The target is the IIA subunit of a PTS system from Bacillota, or possibly one domain of it.

Target sequence: MTDRSKMSLEEISFQIILYAGNARSFSMEGIALAREKKFEEARKKIEDAESAFVEAHHFQTELLQTEANGEPITPSVLLVHAQDHLMTSMTVKELAAEIIFLHESK

Starting binder: SAELEARLKQADRVIEMKQRLFDAIRDPDADVRELIAEGERLARRVLRARGRTDDFDVIELAIGLALLRRKL

Backbone model:
């Protein structure tokens, strides 16, 4: 029936995009909540962003492990896009935490 | 505010749709036609709400939809 043990490079790439995108979305929601002074909810969203980013990084680590084991990976536009999502989501997450802190400090 | 709540609900719908697209991509028995239509409708709603074609949610939905359409 369904292959449940191994994901294709394309599927891993979309997983990275999906979870990195979730981390970015939670980060932006945290900022929106902080703008309305809902700081407890904002911090919870940053926690959700951290958890989603950990998932995205997990799939990235699987790719690195595959290469370390000697299995070549052929890059694709989708994989390159996934790397951009991963790195930009990390930056947004970290900056969102700072922005929430600034809102709370006023 | 009602505006904030609408934004949070839409974000949840995008997160859920991405997971459904991924699950369908991996499921060889999935009937994908209705899900694709559903995802495209959500992408259009997000685009209207955000006003930008380069919105990350819109792009991510579009990628998932493109991958899923290959099963048609």
């Amino acid at each position: 029936m369904t292959d449940r043990s191994k994901m294709s490079l394309e599927e891993i790439s979309f997983q990275i995009i999906l979870y990195a995108g979730n981390a970015r979305s939670f980060s932006m929601e945290g900022i929106a909540l902080a703008r309305e002074k809902k700081f407890e909810e904002a911090r919870k969203k940053i926690e959700d962003a951290e958890s989603a980013f950990v998932e995205a990084h997990h799939f990235q680590t699987e790719l690195l492990q595959t290469e370390a084991n000697g299995e070549p990976i052929t890059p694709s536009v989708l994989l390159v896009h996934a790397q951009d999502h991963l790195m930009t989501s990390m930056t947004v997450k970290e900056l969102a935490a700072e922005i929430i802190f600034l809102h709370e400090s006023k | 505010s009602a505006e904030l709540e609408a934004r949070l609900k839409q974000a949840d719908r995008v997160i859920e749709m991405k997971q459904r697209l991924f699950d369908a991509i991996r499921d060889p028995d999935a009937d994908v036609r209705e899900l694709i239509a559903e995802g495209e409708r959500l992408a259009r709603r997000v685009l209207r709400a955000r006003g930008r074609t380069d919105d990350f949610d819109v792009i991510e939905l579009a990628i998932g939809l493109a991958l899923l359409r290959r099963k048609l």

All structures and binding effects here are predicted rather than measured, and could be mistaken.

## Round 1

Introducing I15V, I25L, R26L and G64K into the starting binder, the first template, is predicted to lower binding sharply. No reliable complex emerges. In the template, helix 1 sets I15 against target N22 and F26, I25 against target F14, and R26 in a salt bridge with target E11. Leucine cannot form that bridge, and lysine adds bulk and charge on helix 3 where G64 just reaches target F14. Either could contribute. The template stays.

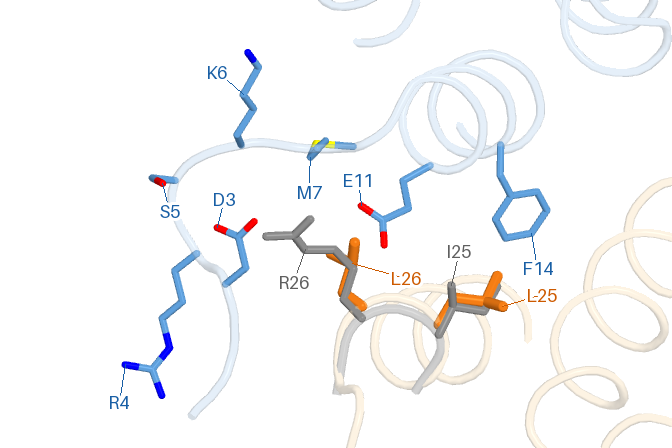
R26L and I25L overlaid on the template's pose near target M7, E11 and F14, with old side chains gray, new ones orange and target residues blue. The close-ups each come from a single predicted structure, whose polar contacts are dashed; the discussion ignores those that don't recur across predictions.

## Round 2

Flagging L4I, Q10E, A11R and V14I: probably much looser than the template. Binder L4 lies against target A32, L33, E36 and K38, while isoleucine reaches only A32 and E36. Positions 10 and 14 make no lasting contact. Binder R11 and E60 gain salt bridges to target E29 and R24, respectively, but binder S1 and K18 each lose a hydrogen bond to the target backbone. The new charge pairs apparently cannot offset the losses, and the set is dropped.

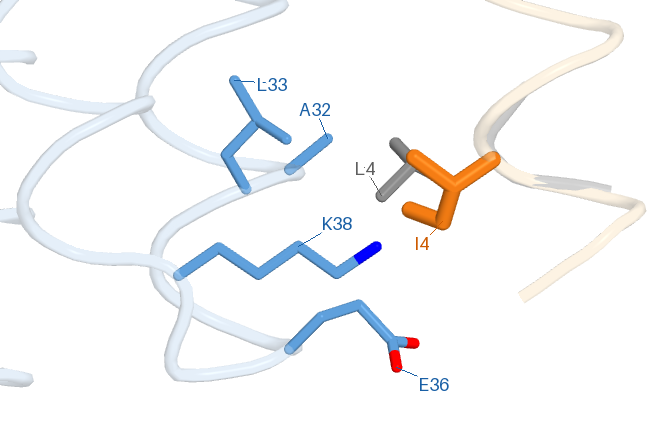
L4I beside target A32, L33, E36 and K38.

## Round 3

With F56P and E60D, the binder likely ranks alongside the template in affinity. On helix 3, proline keeps F56's contact with target R24 but gives up target H85. Aspartate rests less on H85 than E60 does, yet still hydrogen-bonds to it and touches target I17. This suggests that the hydrogen bond matters more than the packing around it. Neither mutation is kept.

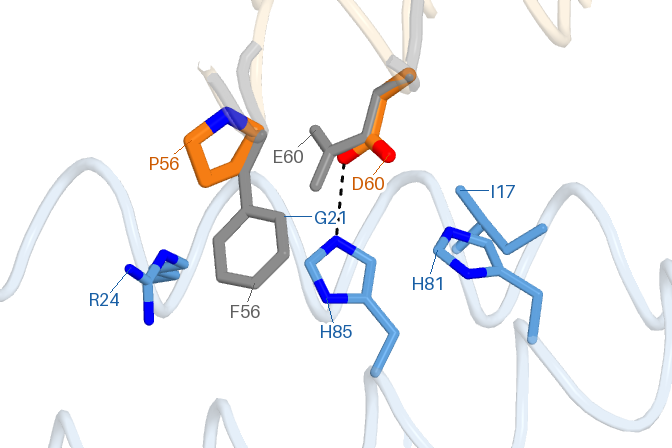
E60D and F56P near target I17, R24 and H85.

## Round 4

E60Q with I63W appears strongly detrimental to predicted binding, and the complex cannot be placed with confidence. Glutamine removes the binder's charge next to target H85. Tryptophan may be too large for the space where I63 meets target F14. The two effects cannot be separated, and the template stands.

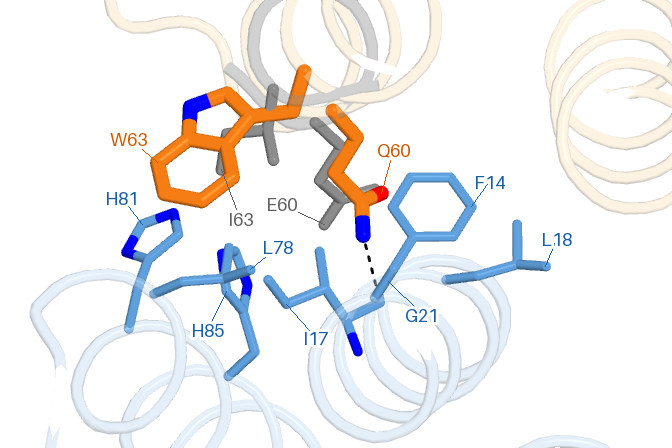
E60Q and I63W among target F14, I17, H81 and H85.

## Round 5

D27Q, E60D, L67M and R70A: a worse binder, by prediction. Binder D60 preserves the contacts with target I17 and H85, and loop residue Q27 only brushes target T2. Methionine retains L67's contacts with target E10 and F14 but loses L78, and alanine removes R70's salt bridge to target E10. Binder I63 does pick up target H81. Since E60D is tolerated in round 3, the losses at 67 and 70 are the likelier causes. The set is discarded.

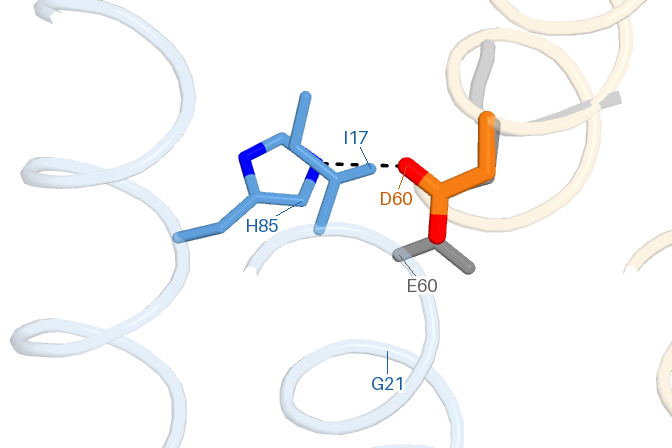
E60D beside target I17, G21 and H85.

## Round 6

Introducing S1D, A11F, F22Y and L67A is expected to weaken binding greatly. Aspartate loses S1's hydrogen bonds to target E36, itself an acid. Binder F22 spans target M7, E11, F14 and Q15, whereas tyrosine shifts to F14, I17 and L18. Alanine at 67 reaches only target F14. The new F11 covers target S25, M28 and E29, but binder K18 loses its hold on target L18, suggesting that helix 1 sits differently. Nothing carries forward.

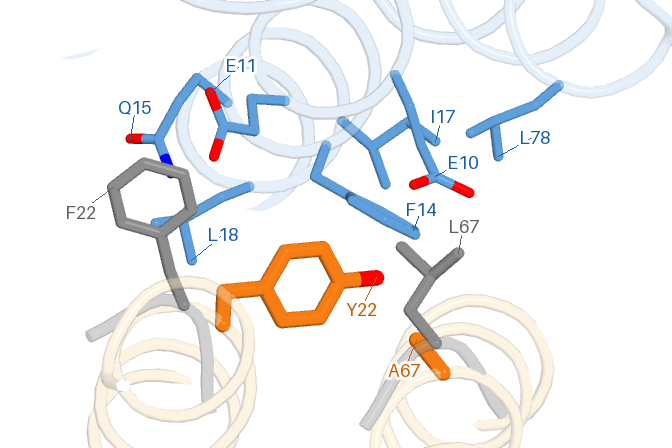
F22Y and L67A around target E10, F14, L18 and L78.

## Round 7

Flagging S1H and R26E: probably far looser than the template, with no dependable pose. The reversal at binder position 26 puts an acid where arginine pairs with target E11, likely turning attraction into repulsion. Histidine also replaces the serine bonded to target E36, so the reversal may not act alone. The template is unchanged.

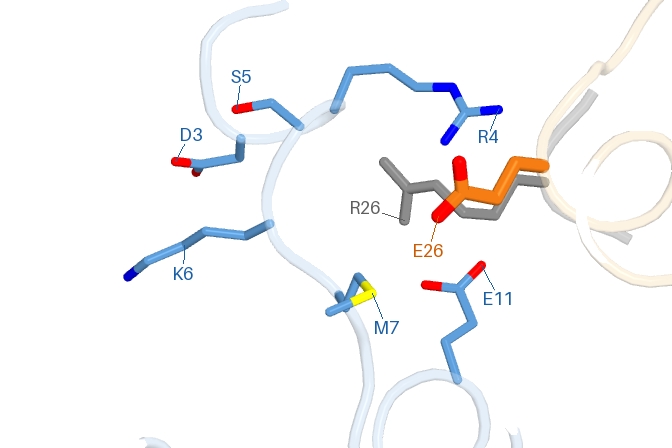
R26E near target S5, K6, M7 and E11.

## Round 8

With L8Y, F22Q, I25H and G64F, the binder likely ranks far below the template in affinity. Its position on the target becomes uncertain. Binder F22 and I25 both cover target F14, and polar replacements probably suit that ring poorly. Meanwhile, large rings replace binder G64, also near F14, and L8, beside target E29. All are set aside.

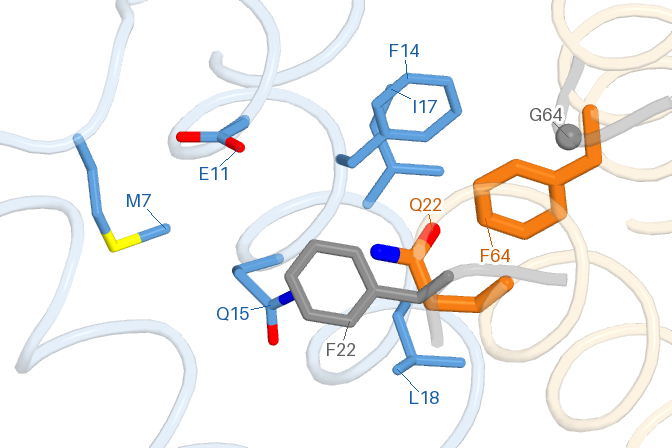
F22Q and G64F around target M7, F14 and L18.

## Round 9

L8M, R13E and R70K together appear beneficial to predicted binding. Methionine keeps L8's contact with target E29 and extends to target L33, plausibly helped by its long, flexible side chain. Lysine preserves the salt bridge to target E10, and position 13 stays off the interface. Binder R26 gains a hydrogen bond to the backbone of target K6, while binder A11 eases away from target E29. No mutation can be credited alone, and all three enter the template.

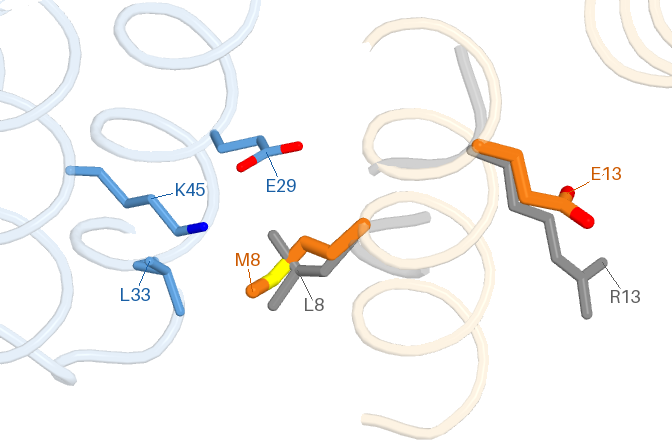
L8M and R13E, with target E29, L33 and K45.

## Round 10

A11H, K18M, E60Y and K70H: a much worse predicted binder, lacking a credible pose. In the template, K18 lies along target L18 and hydrogen-bonds to its backbone and to target N22. Methionine offers similar length without the donor group. Tyrosine replaces the acid bonded to target H85, and mostly neutral histidine is a poor partner for target E10. Position 11, previously grazing target S25 and E29, also grows. The template holds.

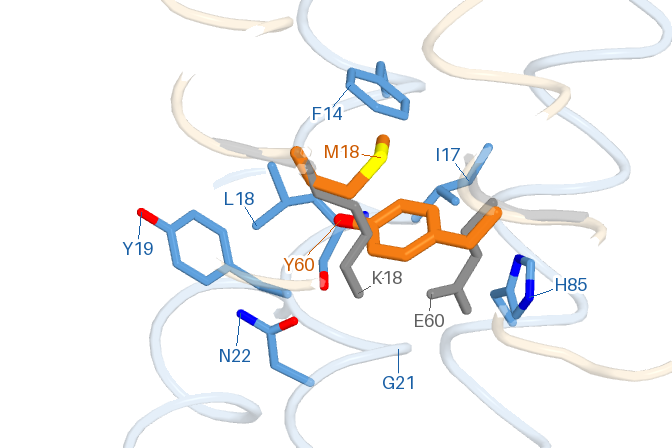
E60Y and K18M overlaid on the template's pose near target I17, L18, N22 and H85.

## Round 11

Introducing L4F, M8I and E60Q is predicted to cut binding substantially, leaving no trustworthy complex. Binder L4 and M8 share target L33, and a ring and a shorter, branched side chain may fit there less well. E60Q appears in a second large loss, again with other mutations, so its role is only suspected. None is retained.

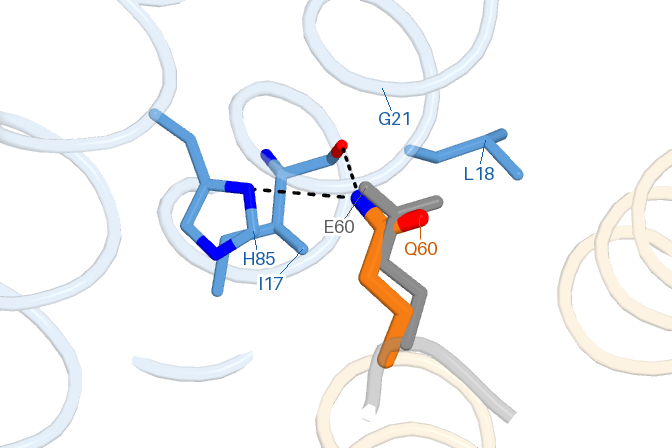
E60Q beside target I17, L18, G21 and H85.

## Round 12

Flagging A11N and I59S: probably tighter than the template. Where alanine barely reaches the target, asparagine hydrogen-bonds to target S25 and E29 and rests against E29. A compact amide appears well matched to this polar spot. Binder position 59 only skims target H81 before and after, so A11N is the likelier source of the gain, though it is not tested alone. Both join the template.

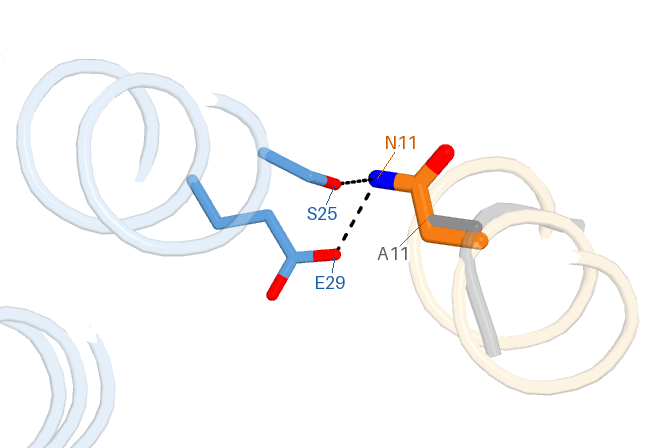
A11N with target S25 and E29.

## Round 13

With D12T, E34A, L35V and D57A, the binder likely ranks above the template in affinity. Binder D12 sits near target E29, and threonine removes that pairing of like charges without adding a contact. Positions 34 and 35 on helix 2 and 57 on helix 3 make no lasting contact. Binder R26 now hydrogen-bonds to the backbone of target S5. Shedding three acids may reduce repulsion from the target's acidic patches. All four carry forward.

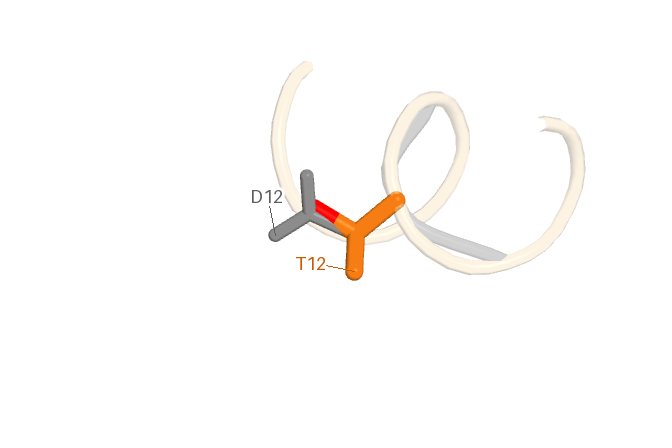
D12T, with no target residue near enough to be drawn.

## Round 14

K18I, F22Q, R26A and I63V appear severely detrimental to predicted binding, and no convincing pose remains. The binder gives up the groups that bond to target L18, N22, S5 and E11, along with its ring against target F14. Valine also shortens I63, which touches target F14 and I17. Too much changes to single out a cause, and the template stays.

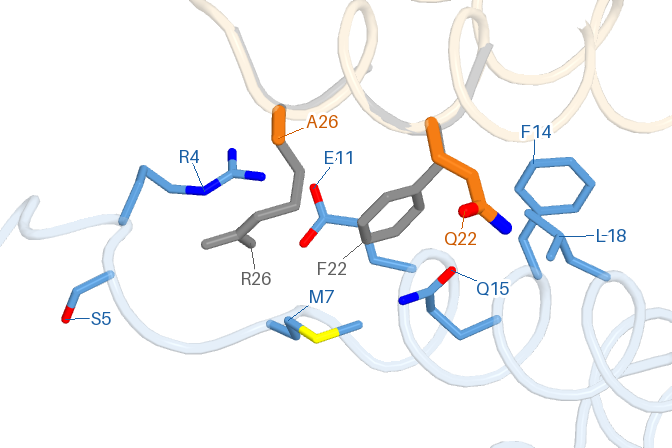
F22Q and R26A overlaid on the template's pose near target S5, M7, E11 and F14.

## Round 15

I15N and K18W: a far weaker binder in the prediction, with its placement unresolved. Asparagine puts a polar group where I15 covers target F26 and N22. Tryptophan is probably too broad to reproduce K18's bonds to target L18 and N22. Both are dropped.

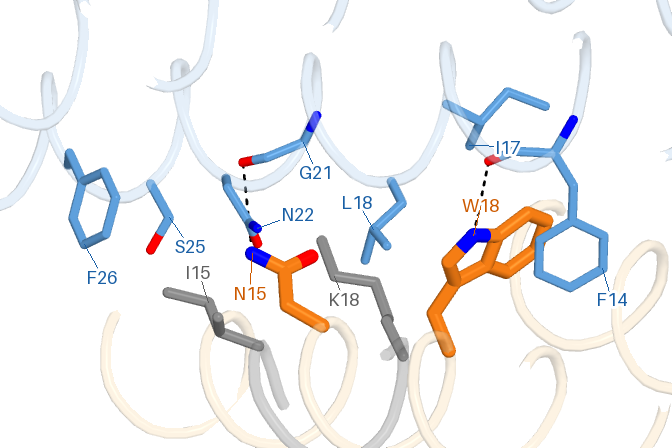
K18W and I15N near target L18, N22 and F26.

## Round 16

Introducing S1N, Q19I, F22Y and I25Y is expected to lower binding markedly. Binder N1 keeps a hydrogen bond to target E36 but not the backbone one, and position 19 loses its faint contact with target L18 and Y19. Binder Y22 lets go of target E11, while Y25 trades target F14 for a hydrogen bond to target E10. Binder R26 loses target S5 and M7, and binder L4 loses target E36. The tyrosines may crowd the end of helix 1. The template is retained.

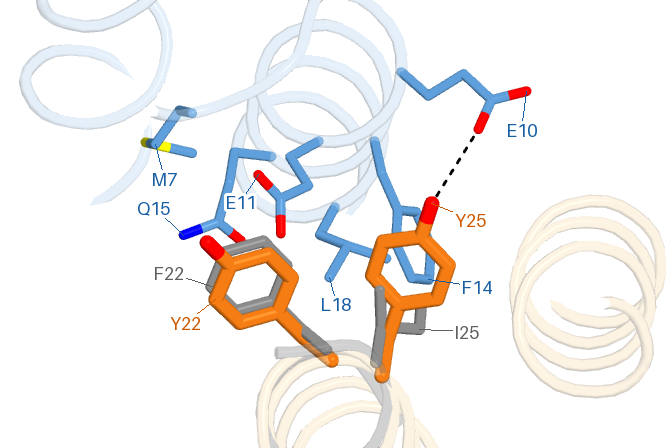
F22Y and I25Y among target M7, E10, E11 and F14.

## Round 17

Flagging K18E, R26L, F56M and K70R: probably much looser than the template, and without a secure pose. Glutamate cannot donate K18's hydrogen bonds, and leucine cannot pair with target E11. These seem likelier causes than the other two, since arginine at 70 bridges to target E10 in the starting binder and F56 is replaced without evident cost in round 3. The set is discarded.

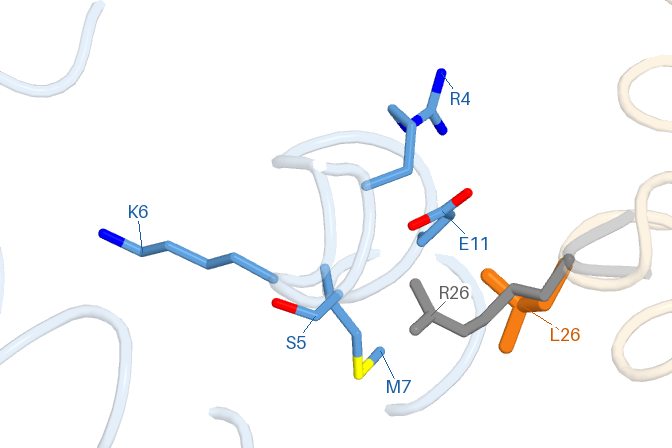
R26L overlaid on the template's pose near target S5, M7 and E11.

## Round 18

With L4I, E60I and L67R, the binder likely falls far below the template in affinity. The complex is too uncertain to read. Isoleucine at 60 cannot hydrogen-bond to target H85, and arginine brings a charge to where L67 meets hydrophobic target F14 and L78. L4I also shows reduced contact in round 2. None is adopted.

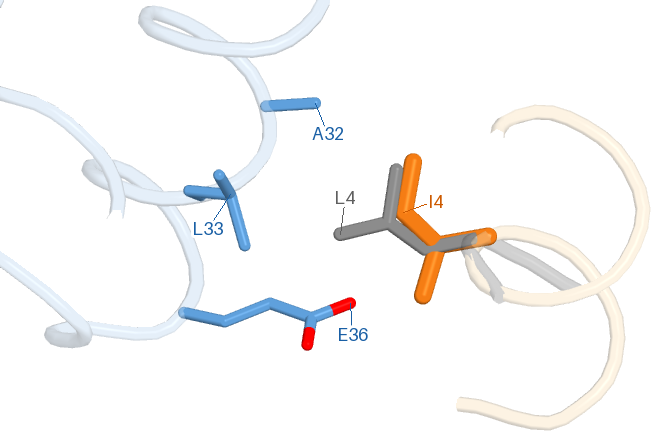
L4I overlaid on the template's pose beside target A32, L33 and E36.

## Round 19

E5I, F22Y and E60T appear highly detrimental to predicted binding. Isoleucine removes a like-charge pairing between binder E5 and target E41, but threonine at 60 loses target H85 and keeps only target I17. Binder Y22 again lacks contact with target E11, and binder R26 slips off target M7. These losses probably outweigh any charge relief, and the template stands.

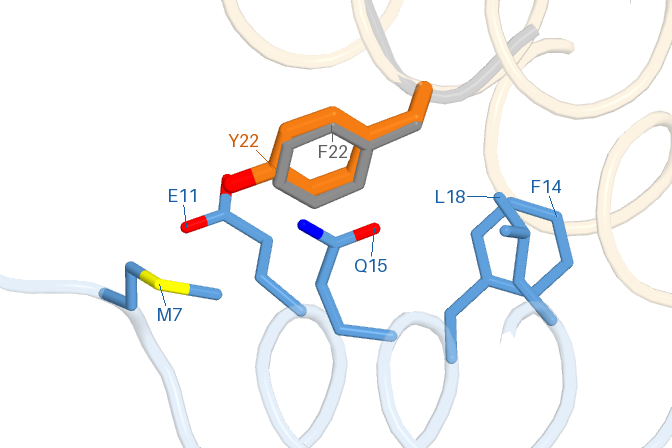
F22Y among target M7, E11, F14 and Q15.

## What the predictions favor

The best design is the round 13 template, predicted to bind far better than the start, with a confidently modelled interface. It carries L8M, A11N, D12T, R13E, E34A, L35V, D57A, I59S and R70K.

Final binder: SAELEARMKQNTEVIEMKQRLFDAIRDPDADVRAVIAEGERLARRVLRARGRTDDFAVSELAIGLALLRKKL

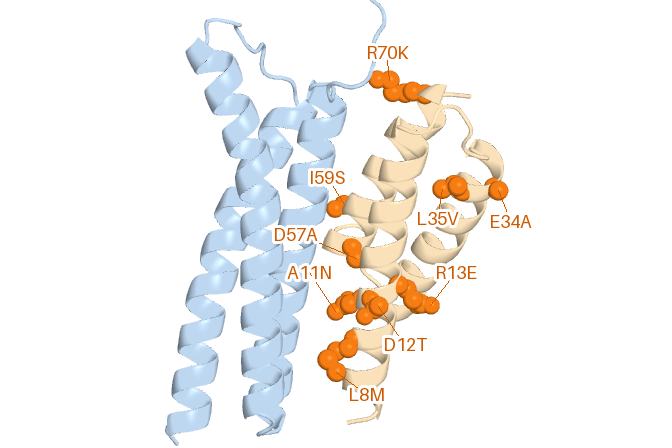
The final complex, with the target pale blue, the binder pale orange and side chains that differ from the start as orange spheres.

The predictions favor hydrophobic cover around target F14, supplied by binder F22, I25, I63 and L67. Along helix 1, they favor I15 against target F26, and L4 and M8 against target L33. Every variant with tyrosine or glutamine at binder position 22 fares much worse.

The favored polar partners on the binder are S1 for target E36, N11 for target S25 and E29, K18 for target N22 and the L18 backbone, and R26 for target E11. On helix 3, they are glutamate or aspartate at 60 for target H85, and lysine or arginine at 70 for target E10. Binder position 56 appears more forgiving.

The predictions argue against replacing binder K18 or R26, removing the acid at 60, adding bulky or polar groups around target F14, and leaving a binder acid beside target E29. Because mutations always come in groups, these preferences are inferred from recurring patterns. Overall, they favor keeping the central contacts intact while refining fit and charge around target S25, E29 and L33.